Q: The target is RCK C-terminal domain-containing protein from Synergistaceae bacterium, and the binder is an antibody Fv with chains VH and VL, each numbered straight through from its first residue.
Target sequence: MILRYARYPTGSGVLSIIEKIDAEMLEVAIPERSPAVGRTIMSLGLPKGILVALIVRRGEVFVPVGATVLQAGDKVIVFATSDLMPEAVEYLGVN
Starting VH and VL: VH: QVQLVQSGAEVKKPGSSVKVSCKVSGGSISNVRVNWVRQAPGQGLEWMGRIRLIGGYTNYAQKFQGRVTITADESTSTAYMELSSLRSEDTAVYYCARNLPNKGLDIWGQGTMVTVSS VL: DIQMTQSPSSLSASVGDRVTITCQASQDIRFFLNWYQHKPGKAPNLLISDADTLETGVPSRFSGSGSGTHFTFTISSLQPEDIATYYCQHNLFPGPFTFGQGTKLEIK

Modelled complex:
């Protein structure tokens, strides 16, 4: 069976995982007035099913850890199940 | 003209439950959160919890965790707050109030008096 | 949970006086602070959001300031209709979005 690409296609392995768990990937920019600014990812209290997978900061891409402090202007790659993405957006203050 | 309209006053016995409704009308509900806030006689305002009307995601104050259940019916744009195991100190006016994401409680219901007495 | 502590608990002032109420948060809440007016028999009324932003239709004699953990609410010239209890509340997501204990304002 050939797998269909999801709405946000990436490499084939990632696509298969996304289809099985009904997940979305979203790139968001952290606004200056976000409640997440100046907080560690761990302190945000993100629900299970939401992952901050990558941060793009000053042209560098890195994988954050729980102690990573979010900054205004960070571009964040978020994975979440489709039902939790609205919550992820609110925790990150992206209106 | 967004409005929040609550169900009427209730008198309850200790140990029972109460369920107060809050209907949101007059606008889009896509970003609406409904919060429940109470005020006992002679006391200040006390935040109880909130629900995202679309999708039903909830947050509760720790004090009420286990006793309060907040739900929503998207088809009627109505939120509900149920408080169980009522005690006399639960006698209060119960308000619903909406917020939009990261905004204050800008629109309030009229309040629902709940009296708990034997 | 973040505790909000208001001062004073009650206040009596004359018409025309400058009135100041303070609110202190137990943790840094940046500017995520709201002020409400609550008159008996009515629902609370949001006056100020984001620490210093007047809501639409709120008279200019009301103002707010502060950030972090210390906030002030000011009525520049007290009017008779300003008799109420005033509450601060933080809204730093995800909550709980706790209120201060309130400040009861009376006219001499």
């Amino acid at each position: 069976m050939i797998l269909r690409y999801a709405r946000y296609p990436t490499g084939s392995g990632v696509l298969s995982i996304i289809e099985k768990i009904d997940a979305e990937m979203l790139e968001v920019a952290i606004p200056e007035r976000s409640p997440a600014v100046g907080r560690t990812i761990m302190s945000l209290g993100l629900p299970k099913g939401i992952l901050v997978a990558l941060i793009v900061r000053r042209g560098e891409v890195f994988v954050p850890v729980g102690a990573t402090v979010l900054q205004a202007g960070d571009k964040v790659i978020v994975f979440a199940t489709s039902d939790l993405m609205p919550e992820a957006v609110e925790y990150l203050g992206v209106n | 003209q967004v409005q929040l309209v609550q169900s009427g006053a209730e008198v309850k016995k200790p140990g029972s439950s109460v369920k107060v409704s809050c209907k949101v009308s007059g606008g889009s509900i896509s970003n609406v959160r409904v919060n429940w806030v109470r005020q006992a006689p002679g006391q200040g305002l006390e935040w109880m919890g909130r629900i995202r009307l679309i999708g039903g995601y909830t947050n509760y104050a720790q004090k009420f965790q286990g006793r309060v259940t907040i739900t929503a019916d998207e088809s009627t744009s109505t939120a509900y707050m149920e408080l169980s195991s009522l005690r006399s100190e639960d006698t209060a006016v119960y308000y619903c109030a909406r917020n939009l994401p990261n905004k204050g409680l800008d629109i309030w219901g009229q309040g629902t008096m709940v009296t708990v007495s034997s | 949970d973040i505790q909000m502590t208001q001062s004073p608990s009650s206040l009596s002032a004359s018409v025309g006086d400058r009135v100041t109420i303070t609110c202190q948060a137990s943790q840094d809440i940046r500017f995520f602070l709201n002020w409400y007016q609550h008159k008996p028999g009515k629902a609370p009324n949001l006056l100020i959001s984001d620490a210093d932003t007047l809501e639409t239709g709120v008279p200019s004699r009301f103002s707010g300031s502060g950030s972090g953990t210390h906030f002030t609410f000011t009525i520049s010239s007290l009017q008779p209709e300003d008799i109420a209890t005033y509450y601060c509340q933080h809204n730093l997501f995800p909550g709980p979005f706790t209120f201060g204990q309130g400040t009861k304002l009376e006219i001499k």
All structures and effects discussed here come from computed models of the interface, and none was measured in an experiment. Round one combines VH G104A, in CDR-H3, with VL T53K, in CDR-L2. What do the old residues do, and what follows?

A: Neither VH Gly104 nor VL Thr53 has a steady contact with the target. Together, the substitutions are expected to enhance affinity by a large margin, so both are carried forward in the running best. The new contacts don't explain why. Ala104 still touches nothing steadily, and Lys53 sits near the target's Arg33, a like charge that should be mildly unfavorable. VH Arg50 also loses its salt bridge with the target's Glu90, and VH Tyr57 its packing on Pro47. The gain may come from something a contact list misses, and the pair can't be split.

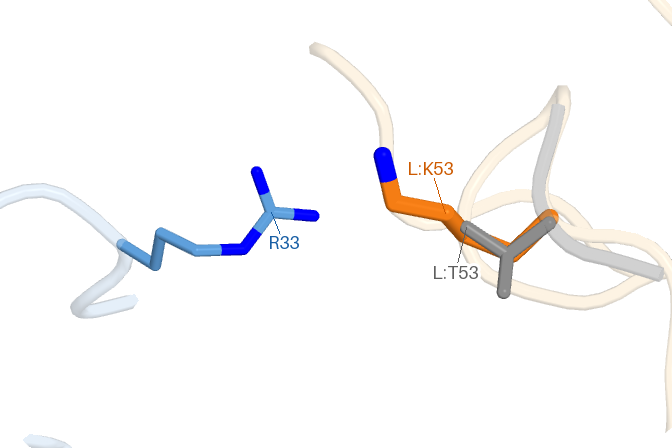
VL T53K beside the target's Arg33, with the old side chain in gray, the new one in orange and the target in blue. Dashes in these pictures mark polar contacts in a single prediction; some don't hold up in repeat predictions, and the text doesn't count them.

Q: Next come VH N99K, in CDR-H3, and VL R30D, in CDR-L1. What is at stake?

A: VH Asn99 only grazes the target's Glu90. VL Arg30 does more: its side chain hydrogen-bonds to the backbone of the target's Glu32, Ser34 and Val37. The round is expected to reduce affinity greatly, and the running best stands. The model finds no dependable placement for either new residue, so no new contacts can be read. One likely problem is charge, since Asp30 puts a negative group where a positive one sat, close to the target's Glu32. Whether Lys99 also hurts is unknown.

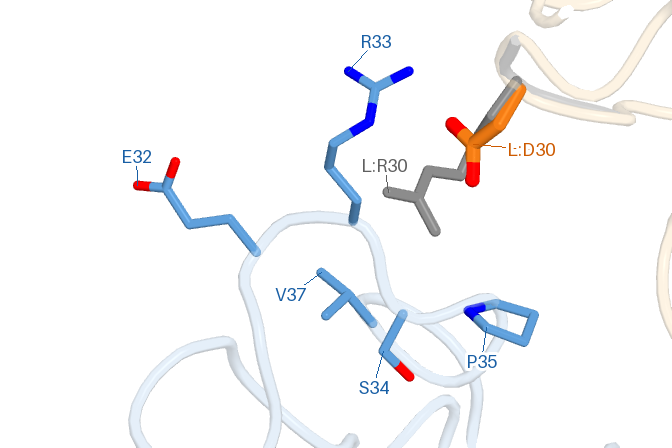
VL R30D laid onto the earlier design's pose, with the target's Glu32, Arg33, Ser34, Pro35 and Val37.

Q: What about two acidic residues in CDR-H3, VH N99D with VH N102D?

A: Asn99 again has only its glancing contact with the target's Glu90. Asn102 packs on the target's Pro35, and its side chain hydrogen-bonds to the backbone of Glu90. This double substitution, too, is expected to cost a great deal of affinity, and it is dropped. Asp99 has no steady contact, and Asp102 merely brushes the target's Arg33, Pro35, Gly93 and Asn95. VH Arg33 gains packing on Glu90, but VH Arg52 loses its hydrogen bond to the backbone of Asp83. Adding negative charge near the acidic Glu90 is a plausible cause, though the two positions aren't separated.

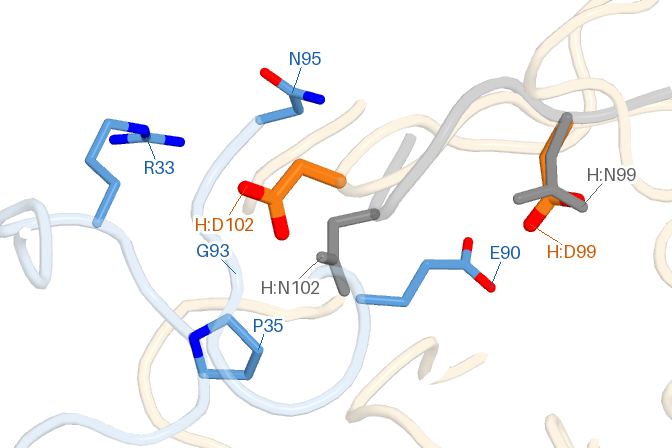
VH N99D and N102D near the target's Arg33, Pro35, Glu90, Gly93 and Asn95.

Q: Now VL F31L, in CDR-L1, and VL F93M, in CDR-L3. Both swap an aromatic ring for a flexible nonpolar chain.

A: VL Phe31 packs on the target's Arg33. VL Phe93 packs on Glu90 and Tyr91, while its backbone hydrogen-bonds to Arg39. The pair is expected to reduce affinity, though less severely than the previous two rounds, and the running best is kept. Met93 holds all of the old contacts and adds Pro35, and VH Tyr57 regains Pro47. Leu31, however, has only a marginal touch on Arg33. That suggests the loss of the ring at 31 matters, since an aromatic face suits a positively charged side chain, but the pairing leaves this unproven.

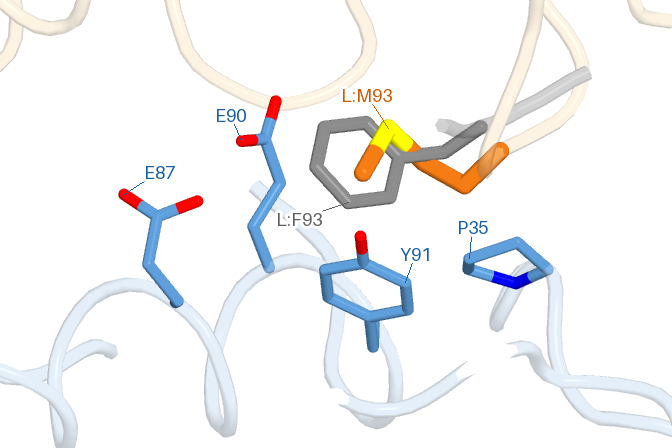
VL F93M with the target's Pro35, Glu87, Glu90 and Tyr91.

Q: Round five changes neighbors in CDR-L1: VL R30V and VL F31D. Could Asp31 pair with the target's Arg33?

A: On charge alone it could. The residues being replaced are Arg30, with its side-chain hydrogen bonds to the backbone of the target's Glu32, Ser34 and Val37, and Phe31, which packs on Arg33. Even so, the pair is expected to reduce affinity by a wide margin, and neither substitution is kept. Neither Val30 nor Asp31 settles into a reliable position in the model, so the hoped-for pairing isn't seen. Valine's side chain can't hydrogen-bond, which probably accounts for part of the loss.

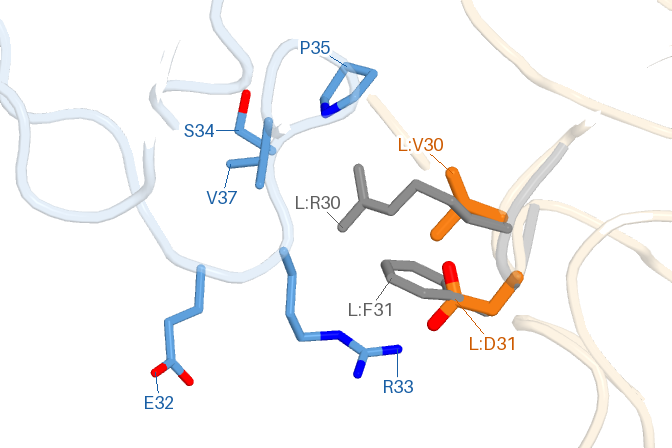
VL R30V and F31D laid onto the earlier design's pose, with the target's Glu32, Arg33, Ser34, Pro35 and Val37.

Q: The next pair trims side chains on both chains: VH P101A, in CDR-H3, and VL R30G.

A: VH Pro101 packs on the target's Glu90, and VL Arg30 has the backbone hydrogen bonds already described. Trimming both is expected to weaken binding sharply, so the running best is unchanged. The model gives no trustworthy placement for Ala101 or Gly30. Glycine has no side chain with which to replace arginine's hydrogen bonds, a likely contributor. The share due to Ala101 can't be told.

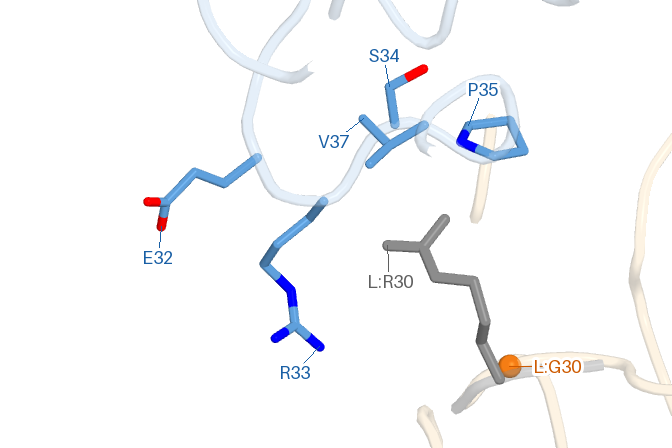
VL R30G laid onto the earlier design's pose, with the target's Glu32, Arg33, Ser34, Pro35 and Val37.

Q: Here is a single substitution, VH Y57F, in CDR-H2. It removes only a hydroxyl. Does that matter?

A: Tyr57 packs on the target's Leu84 and Glu87. Losing the hydroxyl is expected to leave affinity essentially unchanged, and the running best keeps its tyrosine. Phe57 still packs on Leu84 and Glu87 and also reaches Pro47. The ring seems to do the work here, with the hydroxyl adding little.

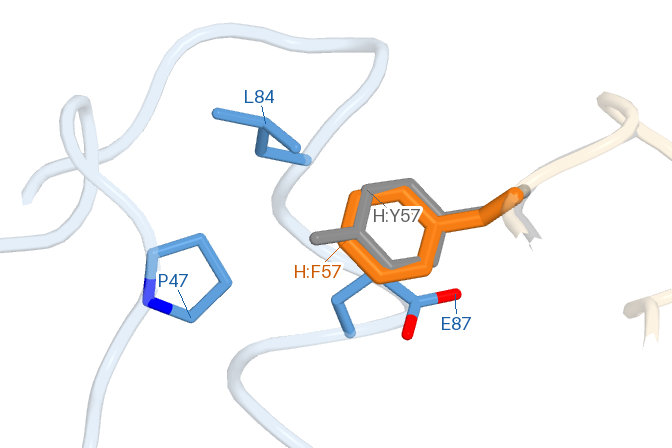
VH Y57F with the target's Pro47, Leu84 and Glu87.

Q: Then VH R33I, in CDR-H1, also alone.

A: Arg33 forms a salt bridge with the target's Glu90. Its replacement by isoleucine is expected to reduce affinity, by a plain rather than drastic amount, and is not adopted. Ile33 just skims Glu90. VH Arg50 and VH Arg52 both form salt bridges with Glu90 instead, while Arg52 gives up its hydrogen bond to the backbone of Asp83. A nonpolar side chain can't answer the acid's charge, and the neighboring arginines seem to make up for this only in part.

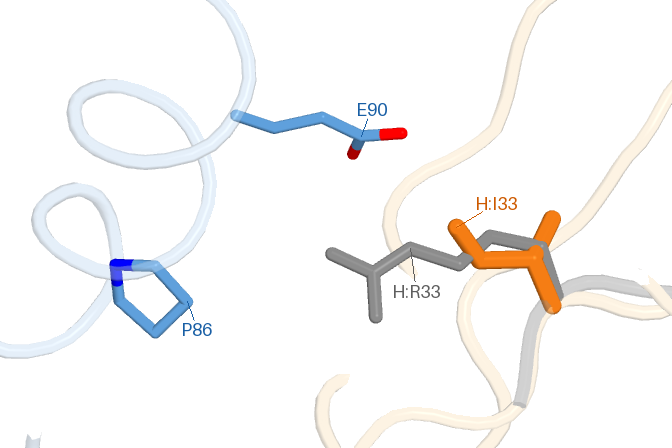
VH R33I with the target's Pro86 and Glu90.

Q: What if VH Y57L is combined with VH P101D?

A: Tyr57 packs on the target's Leu84 and Glu87, and Pro101 on Glu90. The combination is expected to reduce affinity heavily, so the running best remains. The whole binder shifts on the target. Leu57 now packs on Glu87 and Glu90, and Asp101 lightly touches Val94 and Asn95. VH Arg52 loses its salt bridge with Glu87, its packing on Pro86 and its hydrogen bond to the backbone of Asp83. New contacts do appear: the backbone of VH Asn102 hydrogen-bonds to the target's Arg33, VL Phe32 packs on Arg33, and VL Phe93 packs on Pro35. They don't seem to compensate. An acid replacing a proline beside Glu90 may drive the shift, but Leu57 could share the blame.

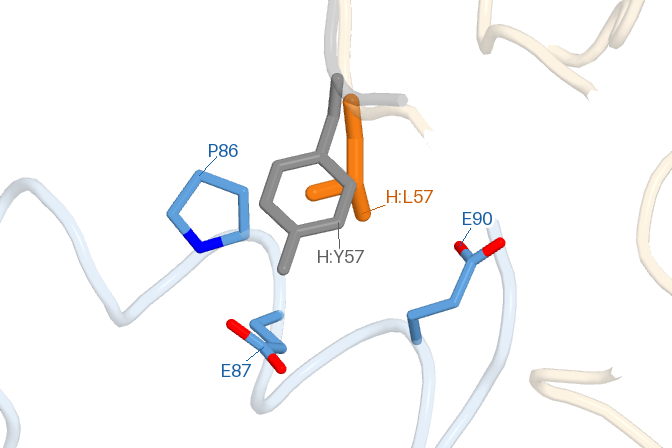
VH Y57L in the new pose, with the old binder laid onto it and the target's Pro86, Glu87 and Glu90.

Q: Round ten stays in CDR-L3, with VL L92R and VL P94I.

A: VL Leu92 packs on the target's Pro35, and VL Pro94 packs on Tyr91. Changing both is expected to cut affinity severely, and the old pair is retained. Neither Arg92 nor Ile94 has a placement the model can stand behind. A charged group is a poor substitute for a nonpolar one against proline, which may explain some of the loss. Ile94 is itself nonpolar, so its effect is harder to guess.

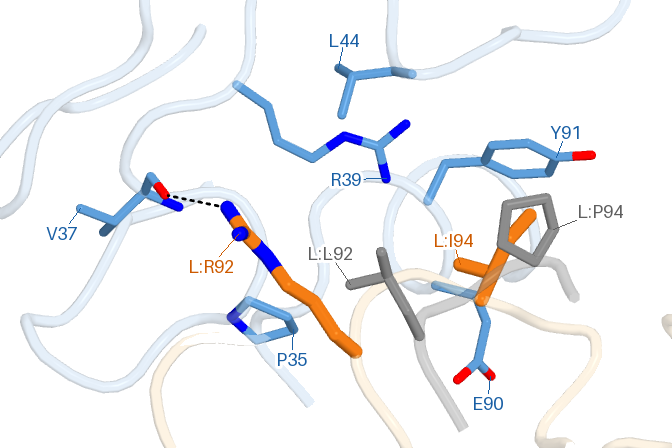
VL L92R and P94I with the target's Pro35, Val37, Arg39, Leu44, Glu90 and Tyr91.

Q: VL R30Y comes by itself. Tyrosine is large and can hydrogen-bond, so could it stand in for arginine?

A: It would have to replace the side-chain hydrogen bonds to the backbone of the target's Glu32, Ser34 and Val37. It is expected to reduce affinity greatly, and Arg30 stays. The model can't place Tyr30 with confidence. With nothing else changed, this result belongs to position 30 alone. Tyrosine lacks arginine's positive charge and its several hydrogen-bonding groups, the likeliest reason it falls short.

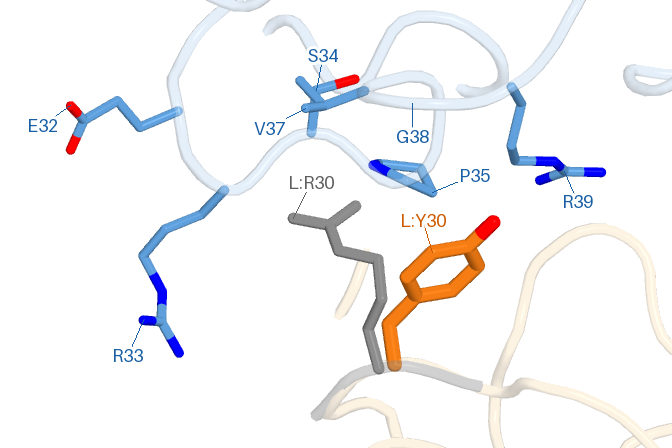
VL R30Y laid onto the earlier design's pose, with the target's Glu32, Arg33, Ser34, Pro35, Val37, Gly38 and Arg39.

Q: Next, VH R33N is paired with VL P94L.

A: Arg33 has its salt bridge with the target's Glu90, and Pro94 its packing on Tyr91. The pair is expected to reduce affinity by a large amount, and it is set aside. Asn33 keeps a hydrogen bond to Glu90, Leu94 packs on both Glu90 and Tyr91, and VH Arg50 gains a salt bridge with Glu87. The rest of CDR-L3 rearranges, though: VL Leu92 leaves Pro35, while VL Phe93 trades its backbone hydrogen bond to Arg39 and its packing on Glu90 for packing on Pro35 and Arg39. Asparagine is uncharged, so losing the salt bridge is one probable cost.

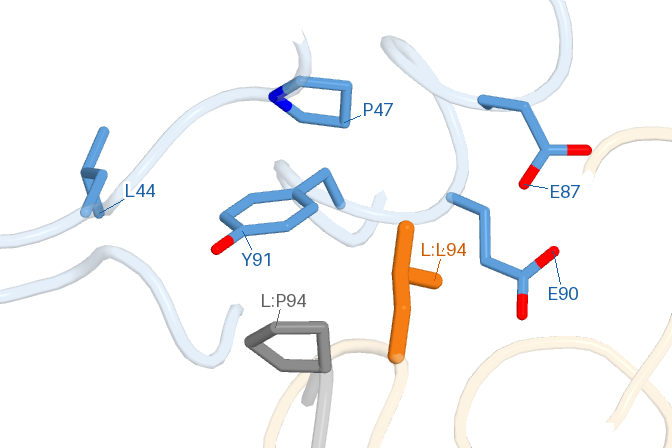
VL P94L with the target's Leu44, Pro47, Glu87, Glu90 and Tyr91.

Q: Back to CDR-H2 for VH Y57N on its own.

A: The tyrosine packs on the target's Leu84 and Glu87. Asparagine here is expected to reduce affinity markedly, far more than phenylalanine did, so Tyr57 is kept. Asn57 packs on Glu87 and hydrogen-bonds to it, but no longer covers Leu84. VH Arg52 also loses its salt bridge with Glu87 and its hydrogen bond to the backbone of Asp83. A small polar side chain probably can't replace the ring's nonpolar surface.

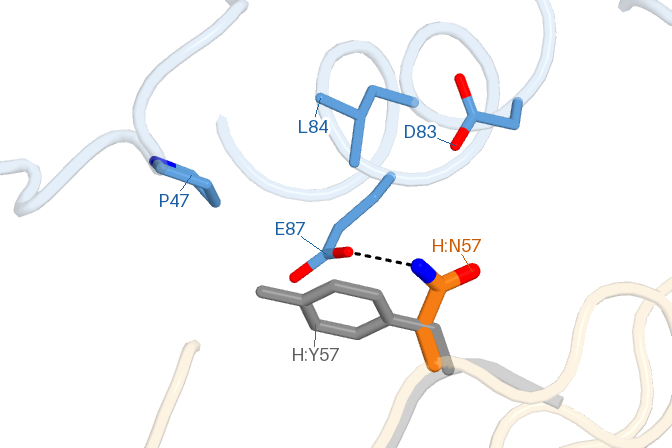
VH Y57N with the target's Pro47, Asp83, Leu84 and Glu87.

Q: Two hydroxyls are added in CDR-L1: VL F31Y and VL F32Y. Both rings remain.

A: Phe31 packs on the target's Arg33, and Phe32 on Pro35. The double substitution is expected to reduce affinity strongly, and the phenylalanines stay. Yet both tyrosines keep the old packing, and each side chain adds a hydrogen bond to the backbone of Arg33. The one listed loss is the backbone hydrogen bond from VL Phe93 to Arg39. These contacts don't account for so large a drop. Burying extra polar groups may carry a cost, but that is only a guess.

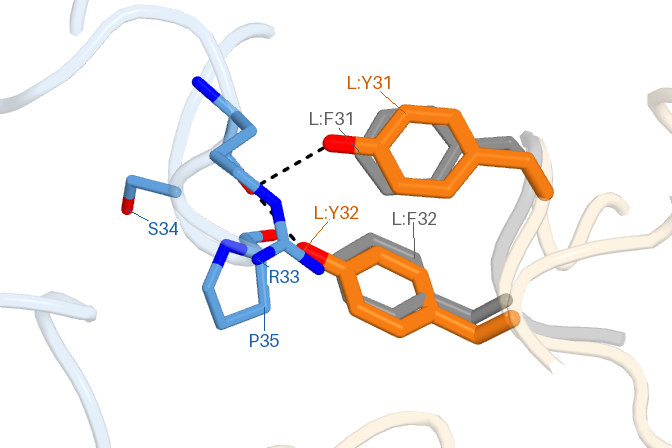
VL F31Y and F32Y with the target's Arg33, Ser34 and Pro35.

Q: Position 33 of VH returns with R33F, alone.

A: The arginine's salt bridge with the target's Glu90 is again what stands to be lost. Phenylalanine is expected to reduce affinity greatly, a heavier penalty than isoleucine brought, and it is not taken up. No reliable placement emerges for Phe33. Like isoleucine, it has no charge to offer Glu90; its greater bulk may make matters worse.

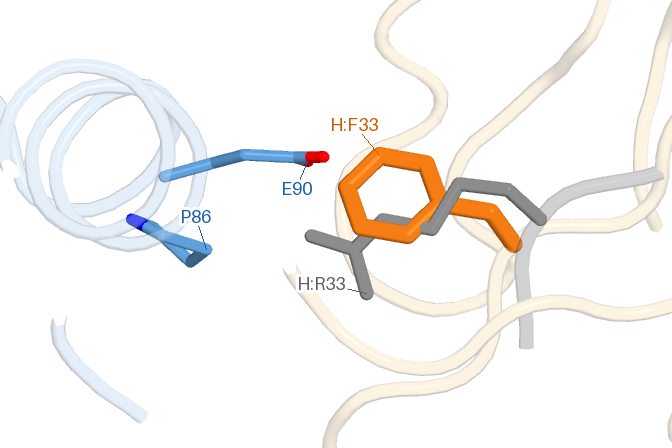
VH R33F with the target's Pro86 and Glu90.

Q: Next is VL P96F, in CDR-L3, where a proline gives way to a large aromatic residue.

A: Pro96 has no steady contact with the target. The substitution is expected to enhance affinity, by a plain margin, and Phe96 joins the running best. It makes no steady target contact either, so any benefit must be indirect. Elsewhere, VH Arg50 regains its salt bridge with Glu90, VH Arg52 packs on Glu87, and VH Tyr57 packs on Pro47 again. In exchange, VL Phe93 loses its backbone hydrogen bond to Arg39 and its packing on Glu90 and Tyr91. Perhaps the larger side chain resettles the loops around it, though the contacts can't show that.

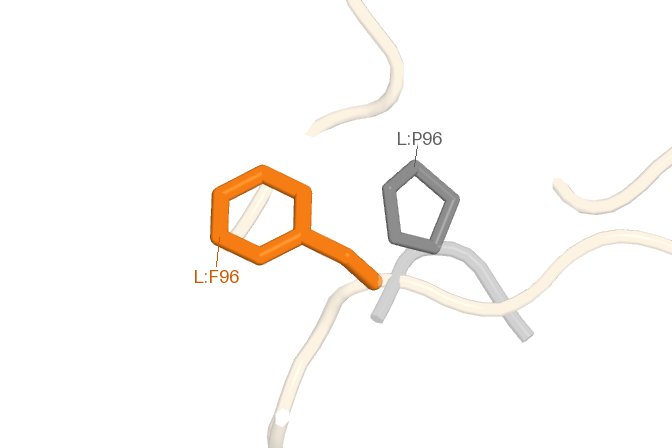
VL P96F, with no target residue close enough to be drawn.

Q: With Phe96 in place, what of VH P101H and VL P94K?

A: In this running best, VH Pro101 packs on the target's Glu90 and Asn95. VL Pro94 packs on Glu90 and Tyr91, and its backbone hydrogen-bonds to Tyr91. Replacing both prolines is expected to reduce affinity severely, so they remain. Neither His101 nor Lys94 is placed with any confidence. Lys94 might have been thought to suit Glu90, so charge alone doesn't explain the result. Polar side chains may simply be poor replacements for these compact nonpolar contacts.

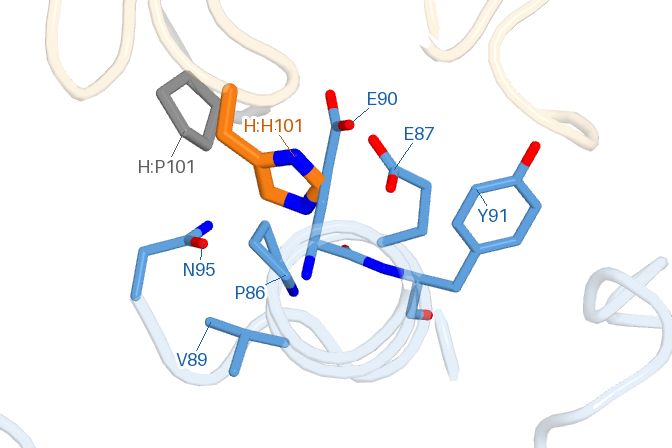
VH P101H laid onto the earlier design's pose, with the target's Pro86, Glu87, Val89, Glu90, Tyr91 and Asn95.

Q: Which design ends up as the overall best?

A: It is the one carrying VH G104A, VL T53K and VL P96F, with a predicted affinity far above that of the starting design.
Final VH and VL: VH: QVQLVQSGAEVKKPGSSVKVSCKVSGGSISNVRVNWVRQAPGQGLEWMGRIRLIGGYTNYAQKFQGRVTITADESTSTAYMELSSLRSEDTAVYYCARNLPNKALDIWGQGTMVTVSS VL: DIQMTQSPSSLSASVGDRVTITCQASQDIRFFLNWYQHKPGKAPNLLISDADKLETGVPSRFSGSGSGTHFTFTISSLQPEDIATYYCQHNLFPGFFTFGQGTKLEIK

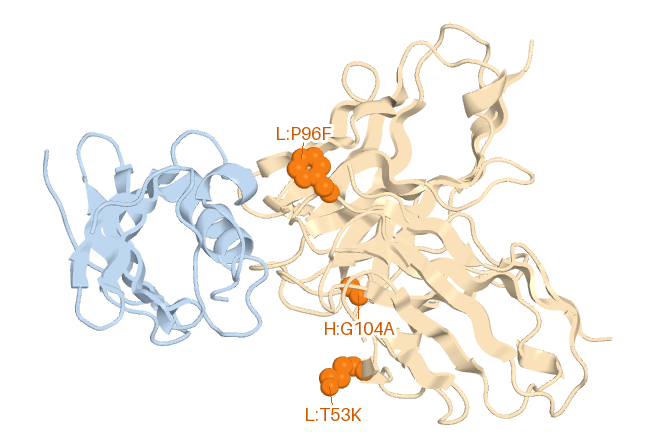
The whole final complex, with the target in pale blue, the binder in pale orange and the side chains that differ from the start as orange spheres.

Q: So what does this target want from a binder?

A: The predictions favor positive charge from VH against the target's acidic Glu87 and Glu90. Arg33 is the tested case: isoleucine and phenylalanine each lose ground alone, and asparagine does so in a pair. Arg50 and Arg52 make similar contacts but were never varied. At VH 57 an aromatic ring is favored, with Tyr and Phe about equal and Asn much worse.

On VL, Arg30 is the clearest requirement. Tyrosine fails there alone, and Asp, Val and Gly fail in pairs. Phe31 and Phe32 appear best left as they are, since even added hydroxyls are predicted to hurt, though those changes were never separated. Asp50, untested, forms a salt bridge with the target's Arg33.

The evidence is softer for VH Asn102 and Pro101 and for VL Leu92 and Pro94, because every change there came with another. Keeping them is the cautious choice, as is avoiding new acids near Glu90. Finally, VL Phe96 is predicted to help without touching the target, and so is the pair VH Ala104 and VL Lys53, so positions outside the direct contacts deserve attention too.